# A nanobody against a Nocardia DUF4254 protein

A surface that mixes oily and charged groups poses a double problem: a binder must cover the nonpolar parts without leaving polar atoms buried and unpartnered. The site on this DUF4254 domain-containing protein from Nocardia is such a surface, with aliphatic, aromatic and charged side chains spread over helices and loops. Every structure and outcome described here comes from computer prediction, and none from experiment.

Target sequence: MDEFVPPTALQRFRTGHEAGVARQIALPSARELVSALFGRHVAAHPLSRWACQLADLHDPQADPGHVSAAQICDLVHEIDLWIELHVPQHRLGAALHTETLGTVIDHIAATQNRIHAELSGWHGSDCPPLRAAWHRLAELVDSYDDLVHDVVRGVRRLPAPARGG

Starting nanobody: EVQLQASGGGLVQAGGSLRLSCAASGSNFNPLLMAWYRQSPGKERELVAKSLRGTIDYADSVKGRFTISNDAAKNTVDLQMNSLKPEDTAVYYCNAFARVFPGGRLSMLNVWGQGTQVTVSS

Co-folded model of the target and the binder:
Amino acid sequence: MDEFVPPTALQRFRTGHEAGVARQIALPSARELVSALFGRHVAAHPLSRWACQLADLHDPQADPGHVSAAQICDLVHEIDLWIELHVPQHRLGAALHTETLGTVIDHIAATQNRIHAELSGWHGSDCPPLRAAWHRLAELVDSYDDLVHDVVRGVRRLPAPARGG
Amino acid sequence: EVQLQASGGGLVQAGGSLRLSCAASGSNFNPLLMAWYRQSPGKERELVAKSLRGTIDYADSVKGRFTISNDAAKNTVDLQMNSLKPEDTAVYYCNAFARVFPGGRLSMLNVWGQGTQVTVSS
Repeated sequence: MDEFVPPTALQRFRTGHEAGVARQIALPSARELVSALFGRHVAAHPLSRWACQLADLHDPQADPGHVSAAQICDLVHEIDLWIELHVPQHRLGAALHTETLGTVIDHIAATQNRIHAELSGWHGSDCPPLRAAWHRLAELVDSYDDLVHDVVRGVRRLPAPARGG
Repeated sequence: EVQLQASGGGLVQAGGSLRLSCAASGSNFNPLLMAWYRQSPGKERELVAKSLRGTIDYADSVKGRFTISNDAAKNTVDLQMNSLKPEDTAVYYCNAFARVFPGGRLSMLNVWGQGTQVTVSS
């Protein structure tokens, strides 16, 4: 359920199974997200658990005929609805980020699976696609940390969930 | 800093067995991929066995004879080699693709151990 986060994110957790009183909920750092995403340990934070589910949907070892873009979109939408409910209202003048946090997390999960695919075929020689995917993951991780830091402080705001229906 | 140290090589008769071990030093070592490669004189280095997130892949020439195992808690990867043949004679190298966070930024290291000689006599 809920717990405290590092001091740079002023958060209070609420235990329970409901939406309600607007307690600030900590957002995971990129390090925490990447650790959960790569199977380091069972994640306590709901965003980290959803990231693991996205990674499962992108896993080439999964049943490829069963995975669909709709499943990924639904999970991204669940993340974005959770963010809308639990992340405090934007401060006046907060800059609007171009992507939802669920989309950012999906980019990270997809890039991880690209790295996995490249490593599956890798035989020890130089591999420009692997280097490019790793560089992209590093950029996404840095951008995630900056975004989460700014959103928690009210300096940036996230777009509303993109789904039309 | 992550370092790999391979050990367990030696001289063995055809049909014999050896177990190679690769120990990782450094805290928070969590590799995405761990592998054993070998290089015979005059040949290019070749993959012997690879473990990538629980998926294991073996070179055809060693399937059924070699077994890779790892223990993330102990930071080791071992290669059990049975039914050894003279053509298995080579320097064996362990390799890991590991994540690190230098200065708080995610980075990836491709780390190679020093080789260990395996010689299989007729």

Residues are numbered sequentially along each chain, without an antibody numbering scheme. The nanobody meets the site mainly through its three binding loops, CDR1, CDR2 and CDR3. Each trial mutates the nanobody and is compared with the best design so far, initially the starting sequence.

Trial 1. The variant with leucine in place of Lys50, in CDR2, is predicted to lose affinity. The lysine donates hydrogen bonds to the backbone of the target's Leu119, Ser120 and Trp122, where a helix gives way to a loop. The variant cannot be placed reliably on the target. Helix ends often expose carbonyl oxygens that welcome an ammonium group, and leucine probably leaves them unsatisfied. Lys50 stays.

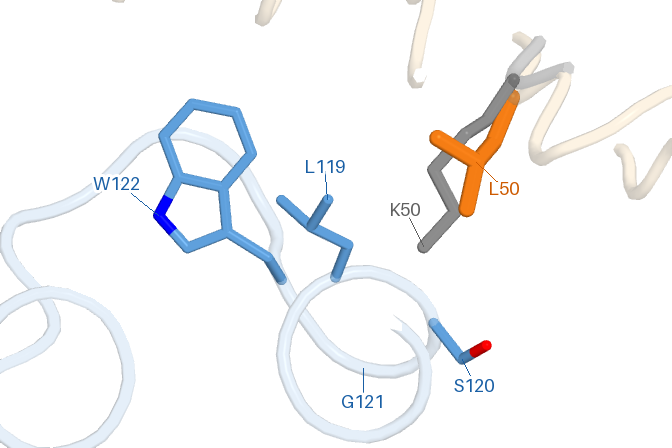
Leucine in place of Lys50, laid onto the earlier design's pose near the target's Leu119, Ser120 and Trp122, with the old side chain gray, the new one orange and target residues blue. These views use one predicted model apiece and draw its polar contacts as dashes; the text goes by what most predictions agree on, which may be fewer bonds.

Trial 2. For valine in place of Leu52 and aspartate in place of Thr55, both in CDR2, the prediction is improved binding. Valine keeps the leucine's contact with the target's His116 and Leu119 but no longer reaches Ser120. Aspartate forms a hydrogen bond to that histidine, where threonine had no lasting partner. Either the trimmer side chain or the new bond could be responsible, and both mutations are carried forward.

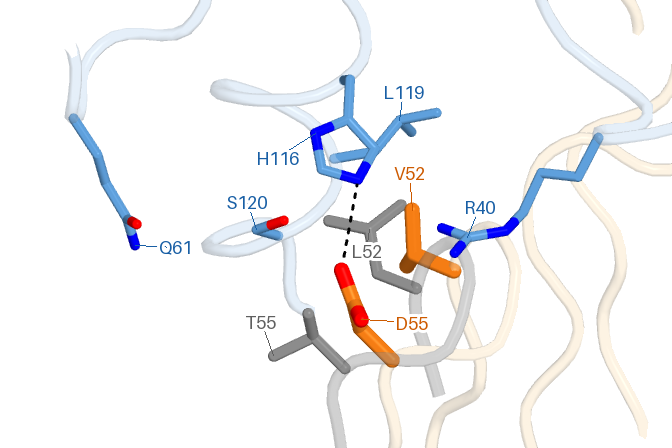
Valine in place of Leu52 and aspartate in place of Thr55, with the target's His116, Leu119 and Ser120.

Trial 3. Tyrosine in place of Leu33 in CDR1, with lysine in place of Phe101 in CDR3, shifts predicted binding very unfavorably. Leu33 lies against the target's Leu119 and Trp122, and Phe101 against its Arg31. No dependable arrangement emerges for the variant. Lysine may be repelled by the arginine, or tyrosine may fit poorly where leucine sat. Neither is kept.

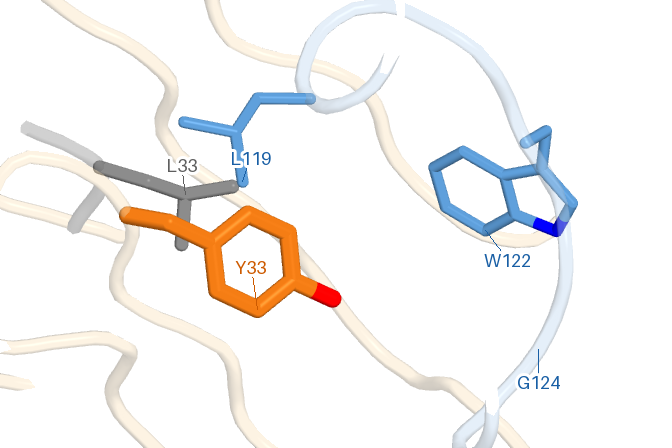
Tyrosine in place of Leu33, with the target's Leu119, Trp122 and Gly124.

Trial 4. The variant with tryptophan in place of Phe101 is expected to gain affinity. Phenylalanine touches only the target's Arg31, whereas the larger indole also reaches Val34 and Val141. The gain can be assigned to this lone mutation, and it plausibly comes from covering more nonpolar surface while keeping a ring beside the arginine. Trp101 joins the best design so far.

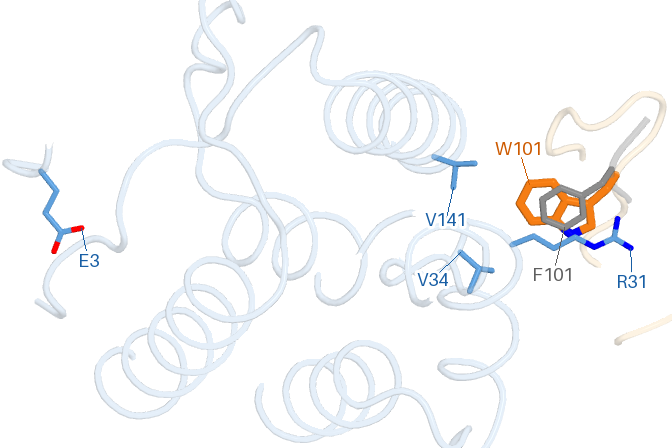
Tryptophan in place of Phe101, with the target's Arg31, Val34 and Val141.

Trial 5. With asparagine in place of Val52, computed binding weakens. Asparagine still touches the target's His116 and Leu119, and it adds hydrogen bonds to Ser120 and the His116 backbone. Elsewhere, the binder's Leu106 loses touch with the target's Ala138. The new bonds may not repay the cost of stripping water from an amide beside a leucine, so Val52 stays.

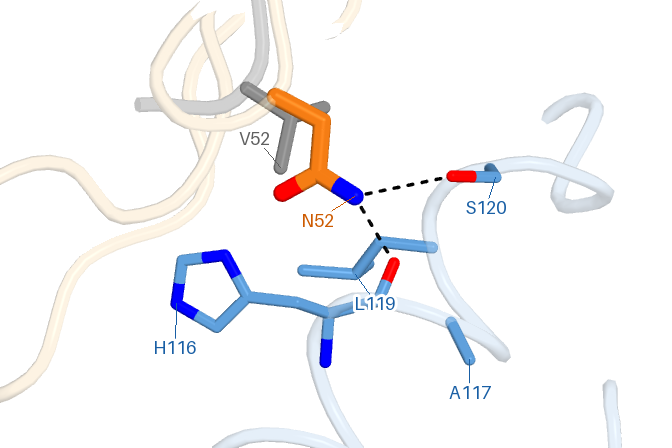
Asparagine in place of Val52, with the target's His116, Leu119 and Ser120.

Trial 6. Asparagine in place of Gly103, in CDR3, leaves predicted binding about where it was. Neither residue has a lasting partner on the target, which may explain the tolerance. A contact appears between the binder's Leu32 and the target's Trp134 without evident benefit, and the mutation is set aside.

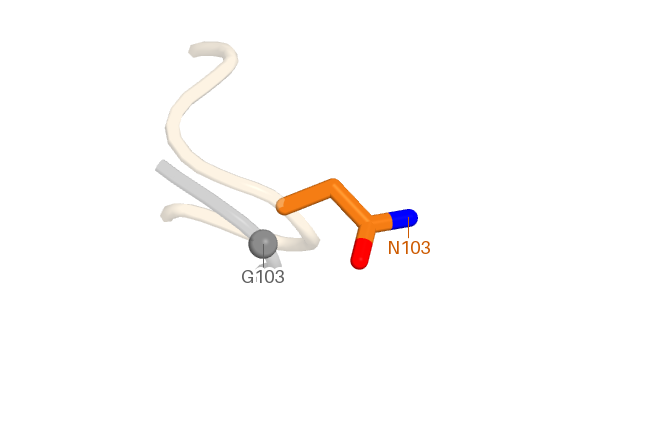
Asparagine in place of Gly103, with no target residue near enough to be drawn.

Trial 7. The variant with tryptophan in place of Val52 and asparagine in place of Arg105, in CDR3, is predicted to lose a great deal of affinity. Its position on the target is uncertain. An indole may crowd the space that valine fills beside the target's His116 and Leu119, while uncharged asparagine cannot reproduce the arginine's salt bridge to the target's Asp142. The two effects cannot be separated, and both mutations are dropped.

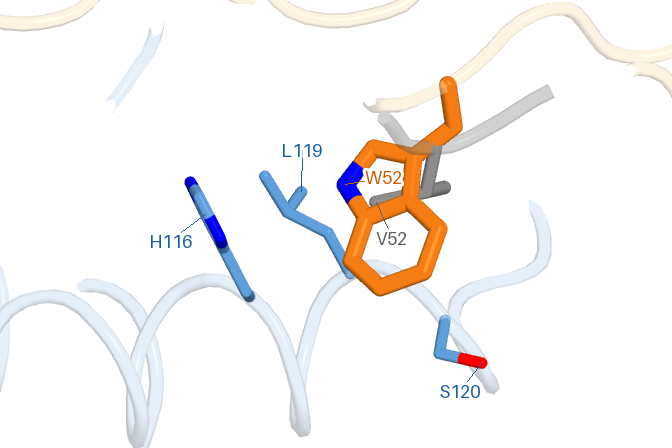
Tryptophan in place of Val52, with the target's His116, Leu119 and Ser120.

Trial 8. For isoleucine in place of Phe97 and valine in place of Ala98, both in CDR3, the forecast is stronger binding. Phenylalanine touches the target's Leu119, Trp122 and Leu130; of these, isoleucine initially holds only Trp122. Residue 98 has no lasting target contact in either form. However, the binder's Met108 now meets the target's Leu130, and the binder's Leu32 meets its Trp134. The pair may let neighboring side chains settle more closely, and both mutations are retained.

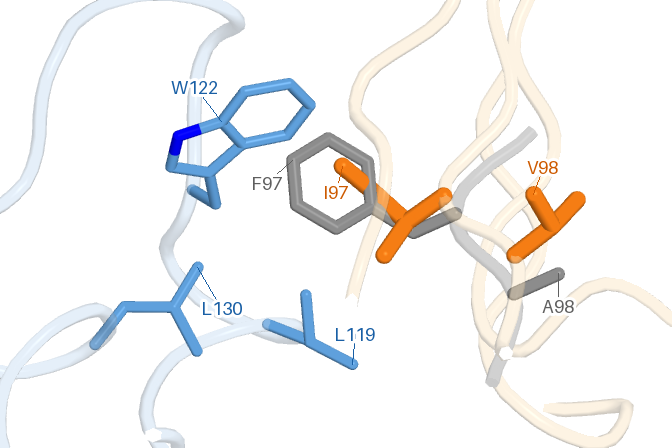
Isoleucine in place of Phe97 and valine in place of Ala98, with the target's Leu119, Trp122 and Leu130.

Trial 9. Introducing phenylalanine in place of Leu33 and tyrosine in place of Lys50 moves predicted binding sharply downward. The original residues both engage the target around Leu119 and Trp122, one through nonpolar contact and the other through bonds to the backbone. The variant has no trustworthy bound structure. Losing the lysine is unfavorable by itself in trial 1, so the phenylalanine's share is unknown. Neither mutation is kept.

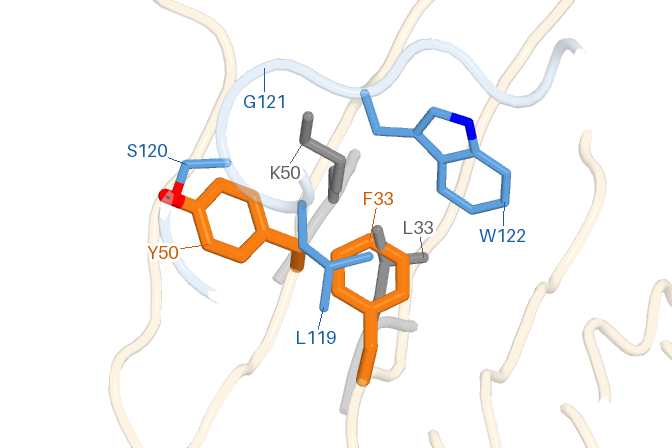
Tyrosine in place of Lys50 and phenylalanine in place of Leu33, with the target's Leu119, Ser120 and Trp122.

Trial 10. The variant with serine in place of Arg53 in CDR2 and arginine in place of Leu106 in CDR3 is expected to lose much of its affinity. Arg53 hydrogen-bonds to the target's His116 and Leu37 backbone and lies against Phe38 and Arg40. Leu106 covers the target's Trp134, Leu137 and Val141. The variant's placement is unresolved, but a charge on that oily patch is a plausible liability, as is the loss of the bonds from Arg53. The pair is dropped.

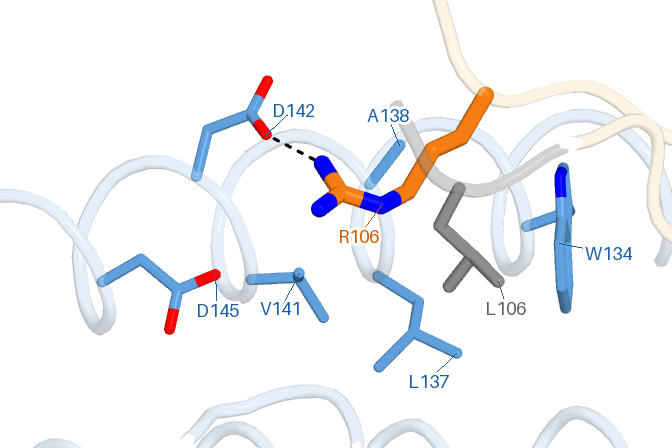
Arginine in place of Leu106, with the target's Trp134, Leu137, Val141 and Asp142.

Trial 11. With glycine in place of Arg53 and alanine in place of Arg99, in CDR3, modelled binding improves. Glycine gives up the arginine's bonds and only grazes the target's His116. Alanine keeps contact with the target's Trp134 but loses Phe38 and a hydrogen bond to the Val34 backbone. Meanwhile, the binder's Asn30 comes to rest against the target's Arg40.

Arg53 sat close to that same positive residue, so relief of repulsion may outweigh the lost contacts, although neither mutation is tested alone. Both are carried forward. Since Arg53 can be spared here, Arg106 becomes the likelier cause of the result in trial 10.

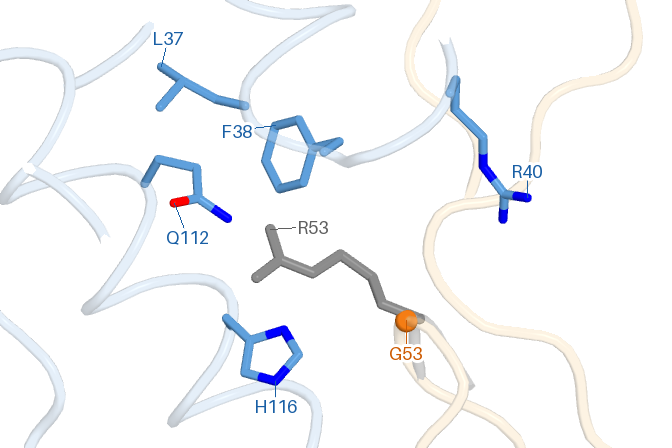
Glycine in place of Arg53, with the target's Leu37, Phe38, Arg40 and His116.

Trial 12. Isoleucine in place of Asn30, in CDR1, makes little difference to predicted binding. The side chain exchanges the target's Arg40 for its Val34 and Ser35, while the binder's Trp101 loses contact with the target's Val141. The gains and losses may cancel, and Asn30 stays.

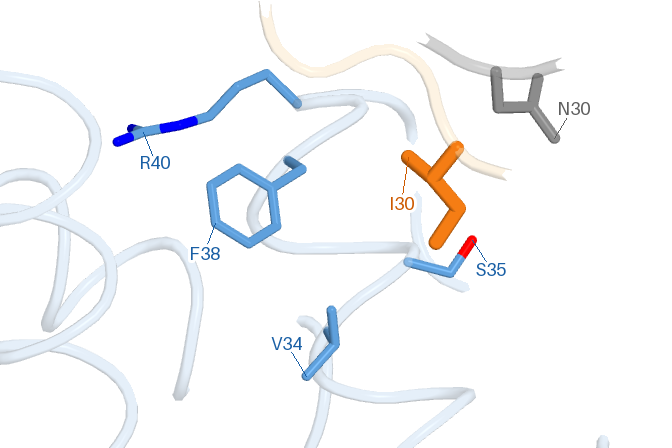
Isoleucine in place of Asn30, with the target's Val34, Ser35 and Arg40.

Trial 13. The variant with glutamate in place of Asn28, in CDR1, is predicted to keep roughly the same affinity. Asparagine has no lasting partner, whereas glutamate forms a salt bridge with the target's Arg31. Ion pairs open to water often yield little because each charge is already well solvated, and that may apply here. The mutation is not adopted.

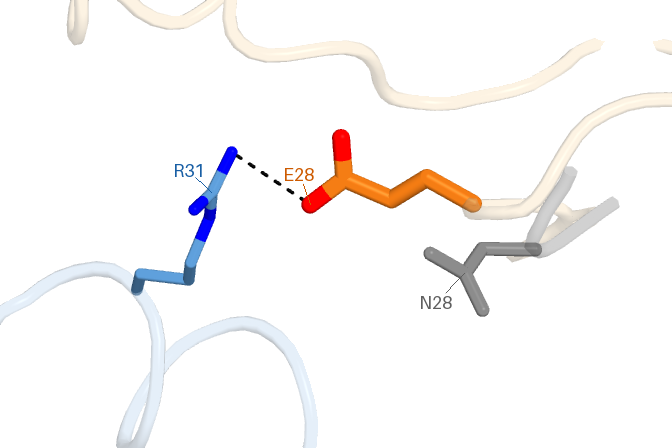
Glutamate in place of Asn28, with the target's Arg31.

Trial 14. For serine in place of Asp57 in CDR2 and isoleucine in place of Ser107 in CDR3, computed binding is essentially unchanged. Residue 57 stays clear of the target in both forms, and residue 107 only brushes the target's Trp134 before and after. Added hydrophobicity presumably achieves little when it covers so little surface. Neither mutation is retained.

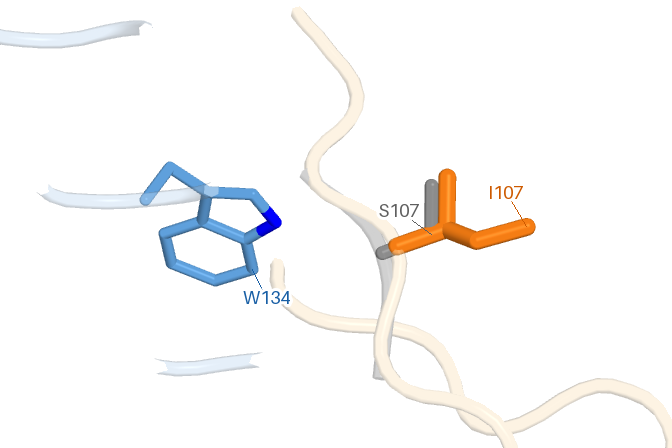
Isoleucine in place of Ser107, with the target's Trp134.

Trial 15. Combining glutamate in place of Asn28 with isoleucine in place of Ser107 leaves predicted binding near that of the best design so far. The salt bridge to the target's Arg31 reappears, and the contact with its Trp134 remains marginal. The two mutations show no sign of reinforcing each other and are set aside.

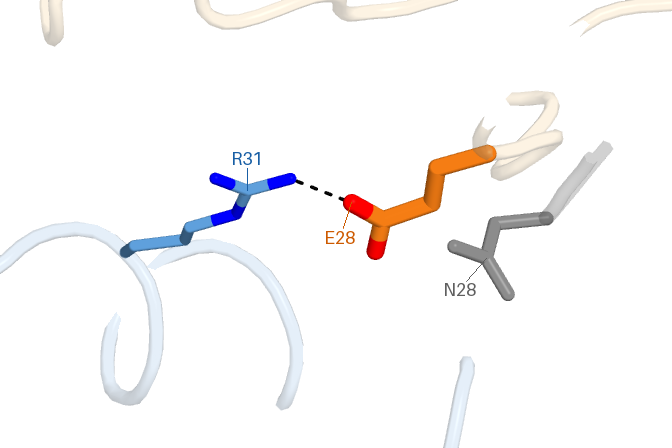
Glutamate in place of Asn28, beside the target's Arg31.

Trial 16. The variant with phenylalanine in place of Leu32 in CDR1 and glutamine in place of Leu106 is expected to lose affinity. Phenylalanine keeps the target's Phe38 and Leu119 but trades Trp134 for Val34. Glutamine only skims the target's Trp134 and Leu137, which leucine covers firmly. The binder's Ile97 shifts from the target's Leu119 to its Trp134, and the binder's Ala99 and Met108 lose contacts. Either mutation could loosen this nonpolar cluster, and both leucines stay.

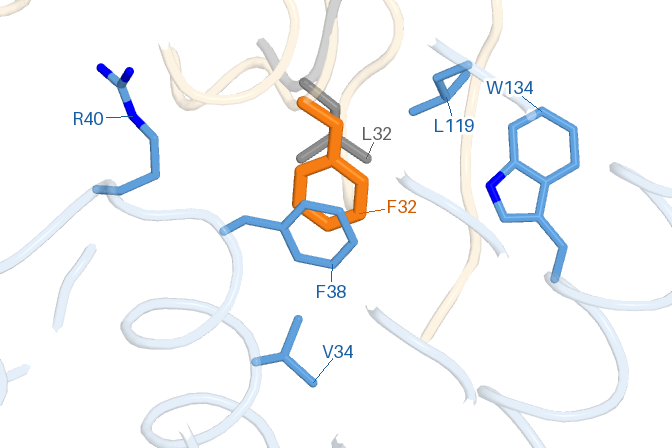
Phenylalanine in place of Leu32, with the target's Val34, Phe38, Leu119 and Trp134.

Trial 17. With tryptophan in place of Leu33 and asparagine in place of Arg105, the prediction is weaker binding. Tryptophan still meets the target's Leu119 and Trp122, so a large ring can be accommodated, but the binder's Ile97 and Met108 lose the target's Leu119 and Leu130, respectively. Asparagine reduces the salt bridge with the target's Asp142 to a faint contact. Disturbed packing and the missing charge are both plausible causes, and the pair is dropped.

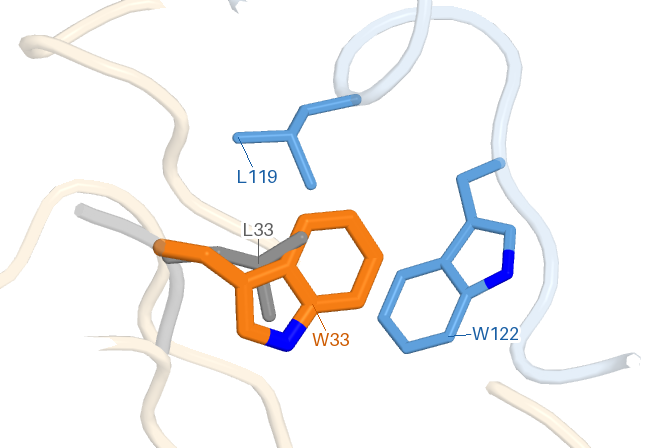
Tryptophan in place of Leu33, with the target's Leu119 and Trp122.

Trial 18. Methionine in place of Leu32, with aspartate in place of Leu106, shifts predicted binding strongly for the worse. Methionine holds the target's Phe38 and Trp134 but loses Leu119. Aspartate leaves the target's Trp134 and Leu137 and only grazes His135, while the binder's Arg105 gives up the target's Asp142 for His135. A carboxylate that is unsuited to the oily patch may displace this part of CDR3, though methionine could contribute. Neither is kept.

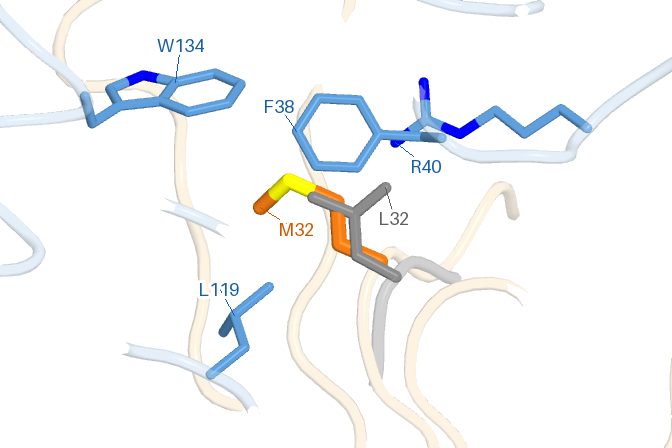
Methionine in place of Leu32, with the target's Phe38, Leu119 and Trp134.

The best design overall is that of trial 11, carrying Val52, Gly53, Asp55, Ile97, Val98, Ala99 and Trp101. It is predicted to bind far better than the starting nanobody, although its modelled interface is only moderately certain.

Final nanobody: EVQLQASGGGLVQAGGSLRLSCAASGSNFNPLLMAWYRQSPGKERELVAKSVGGDIDYADSVKGRFTISNDAAKNTVDLQMNSLKPEDTAVYYCNAIVAVWPGGRLSMLNVWGQGTQVTVSS

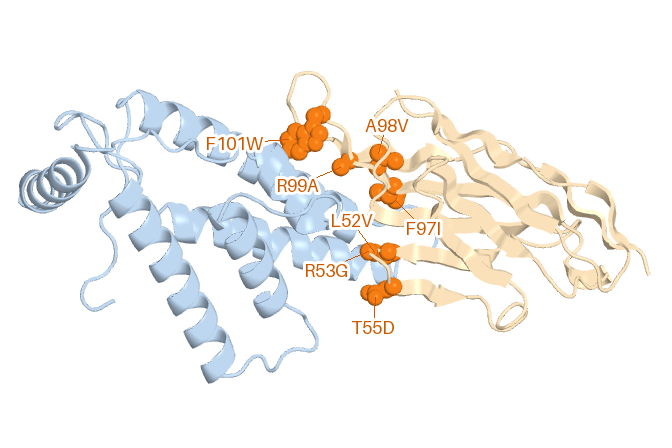
The final complex, with the target pale blue, the nanobody pale orange and the side chains that differ from the start shown as orange spheres.

The predictions favor a binder that covers the target's Phe38, Leu119, Trp122, Leu130, Trp134 and Leu137 with nonpolar side chains of modest size. In this nanobody they are Leu32, Leu33, Val52, Ile97, Ala99, Leu106 and Met108. The larger Trp101 is favored where it can span the target's Arg31, Val34 and Val141. Two positive charges with defined partners appear worth keeping: Lys50, against the target backbone at Leu119, Ser120 and Trp122, and Arg105, opposite the target's Asp142. The case for Arg105 rests on paired mutations, as does that for Asp55, whose early hydrogen bond is not a steady feature of the final interface.

The predictions disfavor leucine at binder position 50 and asparagine at 52. With less certainty, because other mutations accompany them, they also disfavor aromatic rings at 32, 33, 50 and 52, polar or charged side chains at 106, and keeping both Arg53 and Arg99 on a site that presents arginines of its own. The substitutions tried at 28, 30, 57, 103 and 107 offer little predicted benefit, even when they add a salt bridge.